Engineer: The target is a chemotaxis protein from Rhodobacterales, possibly just one domain of it.

Target sequence: MSTSIPLNILMERLGKQLHRLAEMGADIEDAVGRTISRTAPSPSDLPTLQEIDNLVQSLQGLAGYVERLADQVDTIVRVDTSEPIRAVNQKSLAAVLIGCDTVAVEAGSADFF

Starting minibinder: SEELRREARRILRKVIEEGEASPEELERLKKNFPDDYEWVKAYLEALKDPKKSPSYIRALKKFLKPIYRQLASQ

Analyst: The structures, and the effect of every sequence change, are inferred from computer predictions rather than measured.

Engineer: The first round edits the binder with Arg58Glu/Gln70Glu. Arg58 forms a salt bridge with the target's Asp30, and Gln70 grazes its Ala40 and Pro41. What happens?

Analyst: The pair is predicted to diminish binding, and no reliable pose emerges. Glu58 may repel target Asp30, but the two effects can't be separated. The starting design remains the reference.

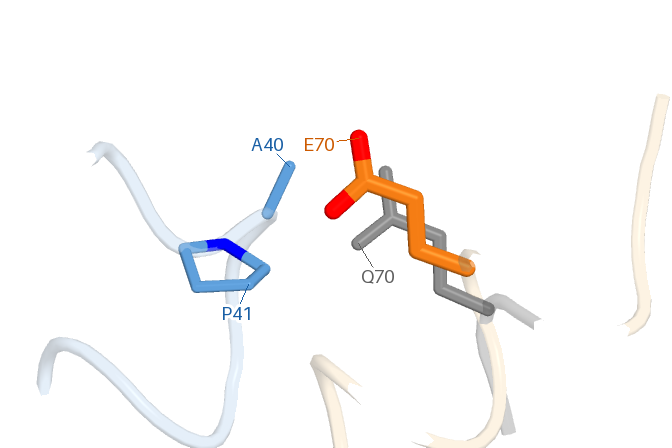
Gln70Glu beside target Ala40 and Pro41, with the old side chain gray, the new one orange and target residues blue. Here and below, any dashes link polar atoms that lie close in one sampled model; the discussion ignores those that don't recur across predictions.

Engineer: What about Phe63Val? In the binder's fourth helix, Phe63 rests against target Ile36, Pro41 and Asp45.

Analyst: That is predicted to boost binding, so it enters the reference. Val63 still touches target Ile36 and Pro41, while binder Trp39 gains Ile36 and Ser42, and binder Asp35 reaches Pro43. The smaller side chain probably lets the binder's third helix settle closer.

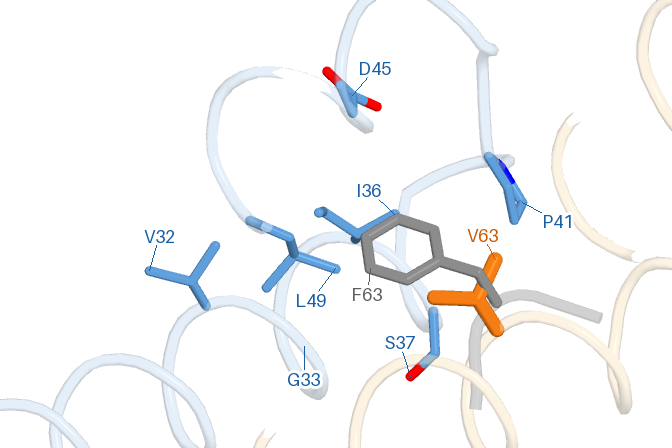
Phe63Val with target Ile36, Pro41, Asp45 and nearby residues.

Engineer: And Ile67Ala? A helical turn further along, Ile67 leans on target Pro41.

Analyst: The edit is predicted to be harmful. Ala67 makes no lasting contact, and binder Pro66 also loses target Pro41. A methyl group seems too short to cover that nonpolar ring.

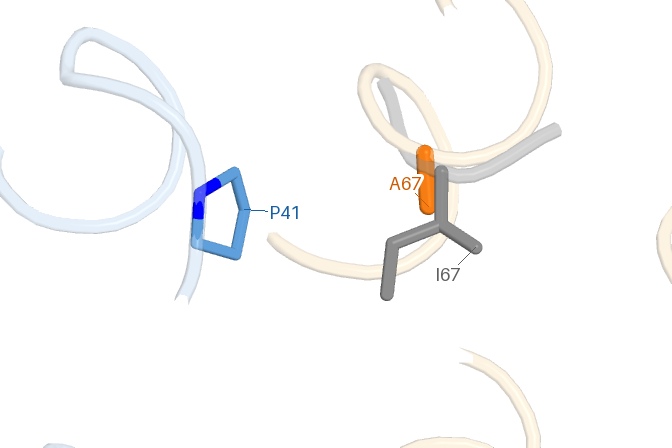
Ile67Ala beside target Pro41.

Engineer: Next is Asp35Trp/Ser55Ile. Asp35 touches target Pro43, while Ser55 sits against target Ala26 and hydrogen-bonds to Glu29.

Analyst: Together they are predicted to diminish binding sharply, leaving the placement uncertain. Isoleucine lacks serine's hydroxyl and tryptophan adds considerable bulk, so either could be responsible.

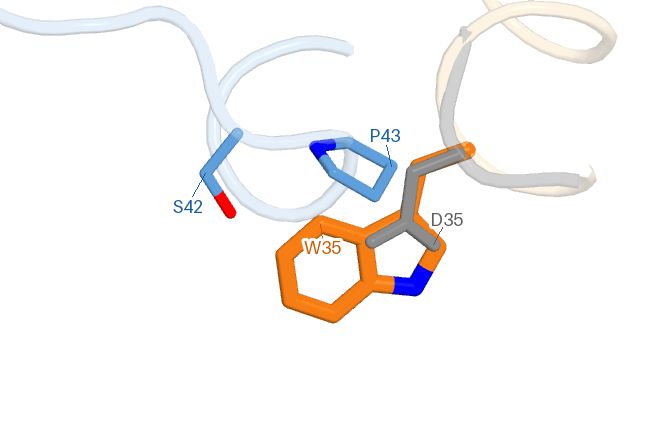
Asp35Trp near target Ser42 and Pro43, with the variant overlaid on the earlier pose.

Engineer: How does Ser53Leu fare? Ser53, in the loop before the binder's fourth helix, hydrogen-bonds to the target's Glu29 and Asp53.

Analyst: It is predicted to be very harmful, with no dependable pose. Leucine presumably puts a greasy group between carboxylates that a small hydroxyl could satisfy.

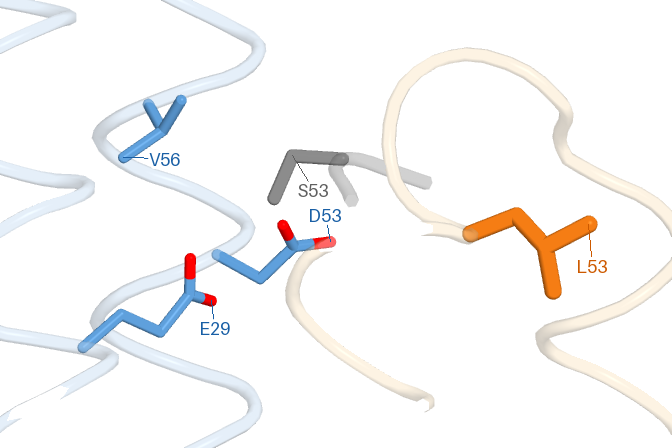
Ser53Leu near target Glu29, Asp53 and Val56, with the variant overlaid on the earlier pose.

Engineer: In the same loop, Lys51 only brushes target Gln57. What does Lys51Ser do?

Analyst: The change is predicted to diminish binding. Ser51 has no persistent partner and the binder shifts, with its Asp35 and Trp39 losing target Pro43. So light a starting contact doesn't readily explain that rearrangement.

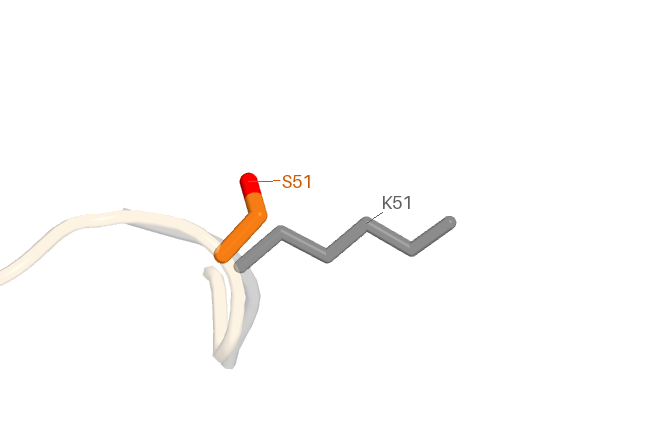
Lys51Ser, with the old binder overlaid on the new pose and no target residue near enough to draw.

Engineer: Then Ala59Asp, where the binder's fourth helix meets target Leu49?

Analyst: This one is predicted to be severely harmful. Asp59 lies against target Glu29 and Gly33, close to Asp30, and binder Ser53 and Tyr56 lose their hydrogen bonds to Glu29. Repulsion between the acids probably disrupts this polar network.

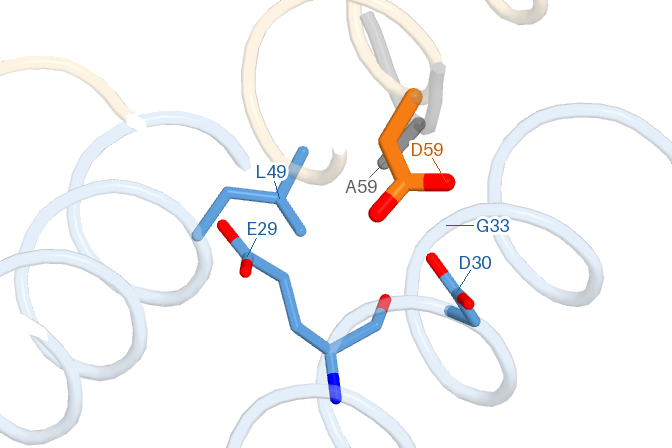
Ala59Asp among target Glu29, Asp30, Gly33 and Leu49.

Engineer: What comes of Val63Leu? Val63 nestles against target Ile36 and Pro41.

Analyst: It is predicted to diminish binding greatly. Leu63 keeps those partners and adds target Ser37, but binder Trp39 loses Ile36, Ser42 and Pro43. As with phenylalanine, the extra length appears to hold the tryptophan away.

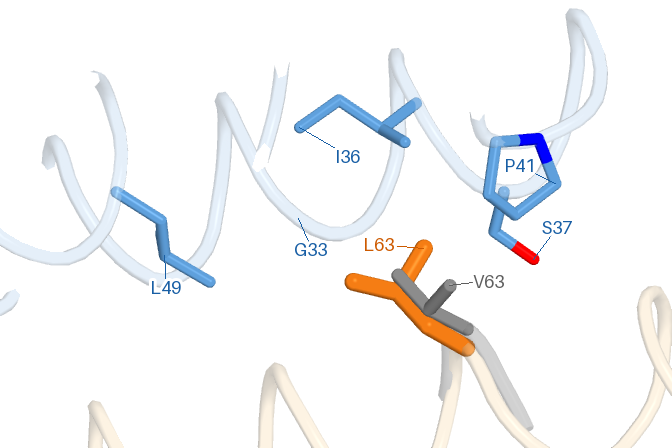
Val63Leu with target Ile36, Ser37, Pro41 and their neighbors.

Engineer: Next door, binder Lys62 lies against target Arg34. What about Lys62Leu?

Analyst: Leucine there is predicted to be highly harmful, and the binder has no trustworthy placement. Although the edit removes a positive charge near arginine, a branched hydrocarbon may be a poor match for this polar surface.

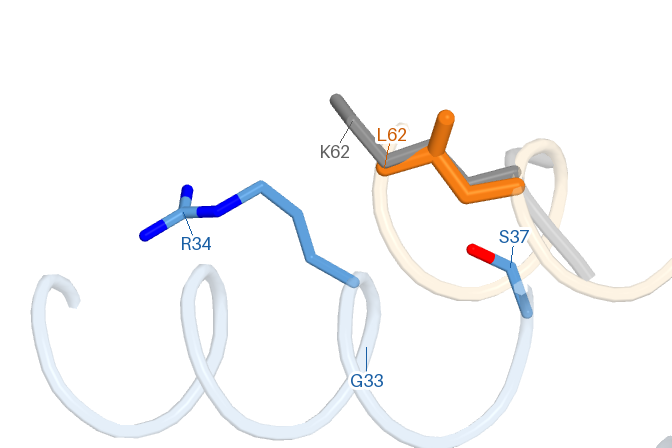
Lys62Leu near target Gly33, Arg34 and Ser37, with the variant overlaid on the earlier pose.

Engineer: And Gln70Leu, at the binder position that skims target Ala40 and Pro41?

Analyst: That is predicted to diminish binding drastically, with no convincing pose. Leucine might seem suited to those nonpolar neighbors, and the contacts don't account for the loss.

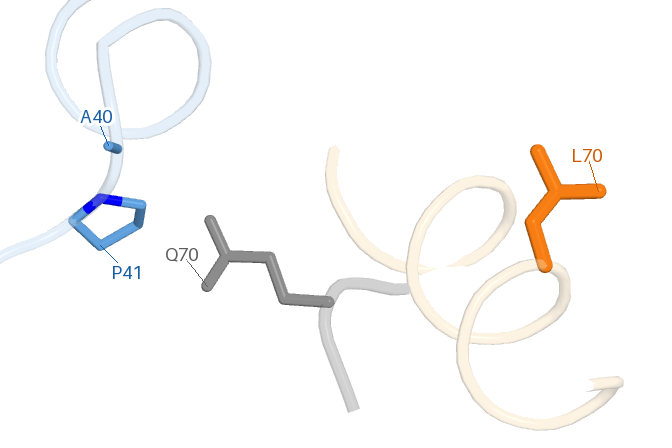
Gln70Leu near target Ala40 and Pro41, with the variant overlaid on the earlier pose.

Engineer: Now Ser53Arg, replacing the serine that hydrogen-bonds to target Glu29 and Asp53.

Analyst: The swap is predicted to be very harmful. Despite its complementary charge, Arg53 finds no stable partner, and the binder moves, its Trp39 losing target Ser42 and Pro43. With leucine also disfavored, size and hydrogen-bond geometry seem to matter more than charge.

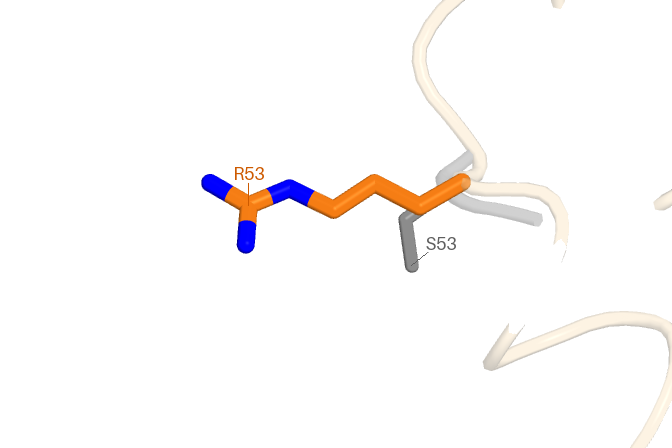
Ser53Arg, with the old binder overlaid on the new pose and no target residue near enough to draw.

Engineer: What does Lys62Ser do, in place of the lysine against target Arg34?

Analyst: It is predicted to be harmless, leaving binding about the same, and the reference keeps lysine. Ser62 makes only glancing contact with target Gly33, Arg34 and Ser37. The long side chain seems dispensable if its replacement is polar.

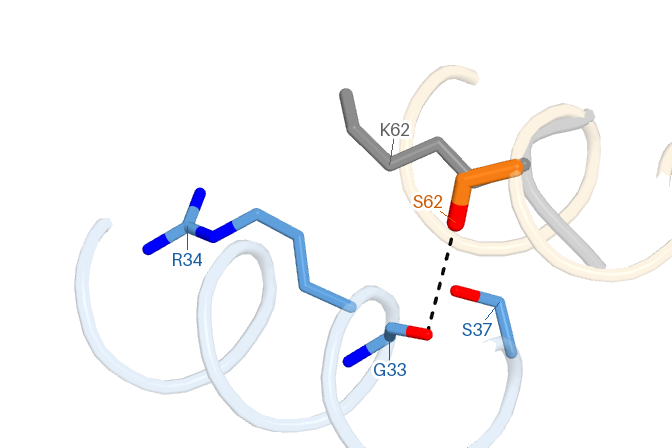
Lys62Ser near target Gly33, Arg34 and Ser37.

Engineer: And Lys62Glu, at that same spot beside target Arg34?

Analyst: Glutamate is predicted to be helpful and joins Val63 in the reference. Glu62 forms a hydrogen bond with target Ser37 through the backbone, and binder Ala59 gains contact with target Glu29. A negative charge may suit the surroundings of Arg34, though no salt bridge appears.

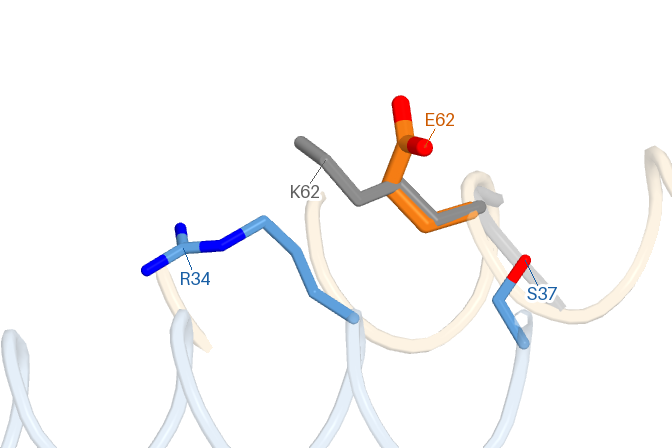
Lys62Glu with target Arg34 and Ser37.

Engineer: How about Ser53Val? The serine's hydrogen-bond partners are target Glu29 and Asp53.

Analyst: It is predicted to diminish binding steeply, and the pose becomes uncertain. Even this fairly compact replacement isn't tolerated, which suggests that the hydroxyl itself matters.

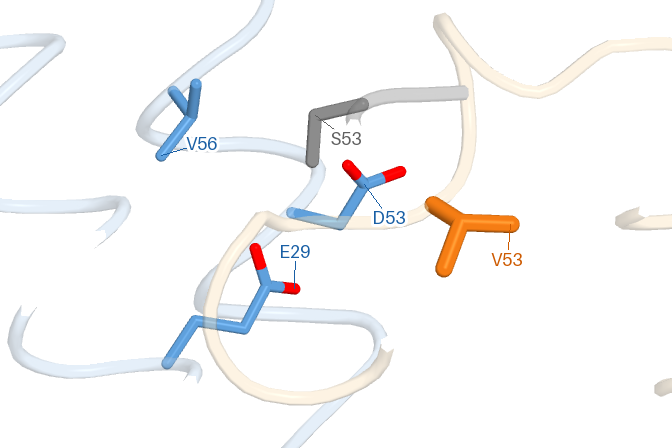
Ser53Val near target Glu29, Asp53 and Val56, with the variant overlaid on the earlier pose.

Engineer: Then Ser53Val/Tyr56Leu. Ser53 bonds to those same target acids. Tyr56 touches target Glu29, Leu49, Gln50 and Asp53, with a backbone hydrogen bond to Glu29.

Analyst: The combination is predicted to be strongly harmful, again without a reliable pose. Ser53Val does that by itself, so this says little about Leu56.

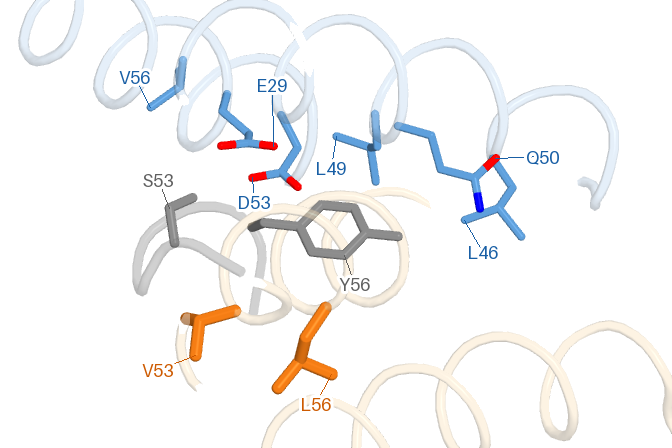
Ser53Val/Tyr56Leu near target Glu29, Leu49, Gln50 and Asp53, with the variant overlaid on the earlier pose.

Engineer: What about Tyr56Leu alone, replacing the ring that spans target Glu29, Leu49, Gln50 and Asp53?

Analyst: By itself it is predicted to diminish binding. Leu56 retains contact with target Glu29, Leu49 and Asp53, but loses Gln50 and the backbone hydrogen bond. Binder Ala59 also slips from Glu29. In this setting, leucine probably covers the surface less fully.

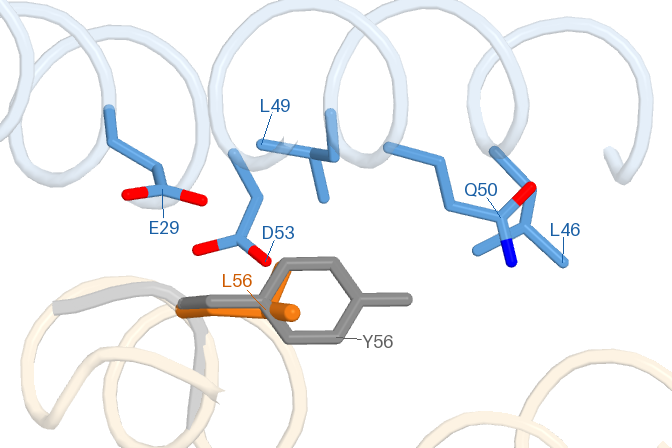
Tyr56Leu with target Glu29, Leu46, Leu49, Gln50 and Asp53.

Engineer: What happens with Val63Phe, now that Glu62 is present? Val63 still contacts target Ile36 and Pro41.

Analyst: Restoring the ring is predicted to be very harmful. Phe63 touches target Val32 and Pro41, while binder Trp39 loses Ile36, Pro43 and Leu49. Both larger residues tried here cost the tryptophan contacts, which points to crowding.

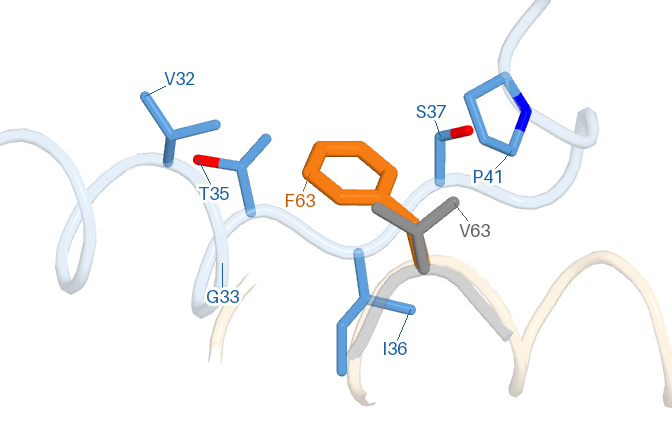
Val63Phe with target Val32, Ile36, Pro41 and nearby residues.

Engineer: And Tyr56Leu/Pro66Gly? Tyr56 contacts target Glu29, Leu49, Gln50 and Asp53, while Pro66, in the same helix, rests on target Ser37 and Pro41.

Analyst: This pair is predicted to boost binding and becomes the reference. Leu56 touches the same residues as it did alone. Gly66 makes a backbone hydrogen bond to target Ser37, binder Arg69 also bonds to Ser37, and binder Val63 reaches target Gly33. Removing proline's ring may let the helix approach more closely. Since Tyr56Leu alone is unfavorable, Pro66Gly appears to drive the gain, though its effect alongside Tyr56 is unknown.

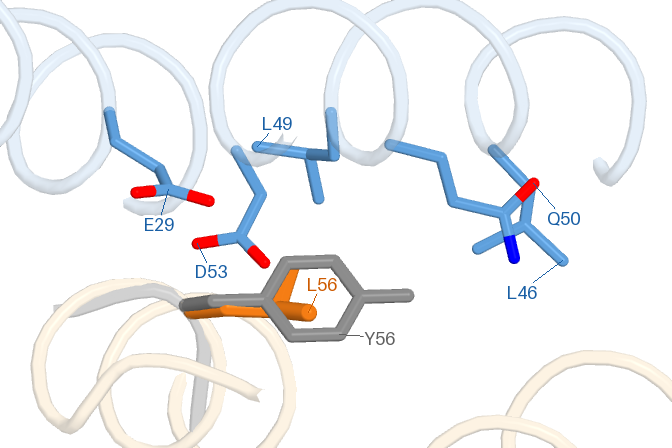
Tyr56Leu with target Glu29, Leu46, Leu49, Gln50 and Asp53.

Engineer: Which design comes out best overall?

Analyst: The one carrying Tyr56Leu/Lys62Glu/Phe63Val/Pro66Gly. It has a confidently modelled interface and is predicted to bind far better than the start.

Final sequence: SEELRREARRILRKVIEEGEASPEELERLKKNFPDDYEWVKAYLEALKDPKKSPSLIRALKEVLKGIYRQLASQ

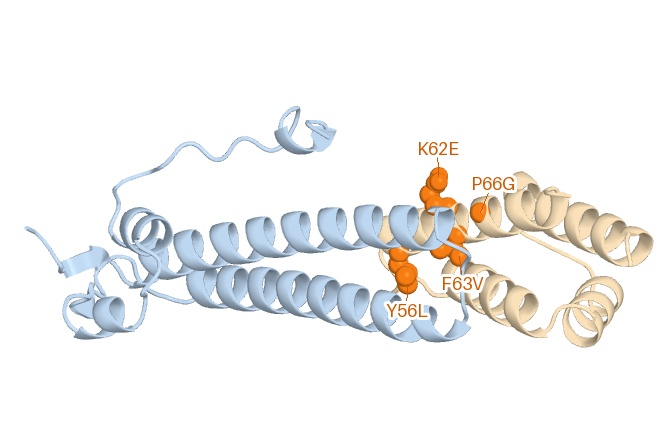
The final complex, with the target pale blue, the binder pale orange and the side chains that differ from the start as orange spheres.

Engineer: So what does this target want from a binder?

Analyst: The predictions favor a closely fitted nonpolar center. Binder Trp39 lies across target Ile36, Pro43, Leu46 and Leu49 and hydrogen-bonds to the backbone of Ser42. Compact Val63 appears to leave it room, while Ile67 supplies the length to cover target Pro41.

At the target's acidic patch, they favor the small hydroxyl of binder Ser53 facing target Asp53, and a small, uncharged Ala59 beside target Glu29 and Leu49. Binder Ser55 bonds to target Glu29 and Arg58 pairs with Asp30, though neither is edited alone. Near target Ser37, they favor a polar residue at binder position 62, glutamate being the best tried, and glycine at 66, at least alongside Leu56.

The predictions argue against bulk at binder position 63, an acid at 59, leucine at 62 or 70, shortening Ile67 or Lys51, and trading Ser53 for a larger or nonpolar side chain.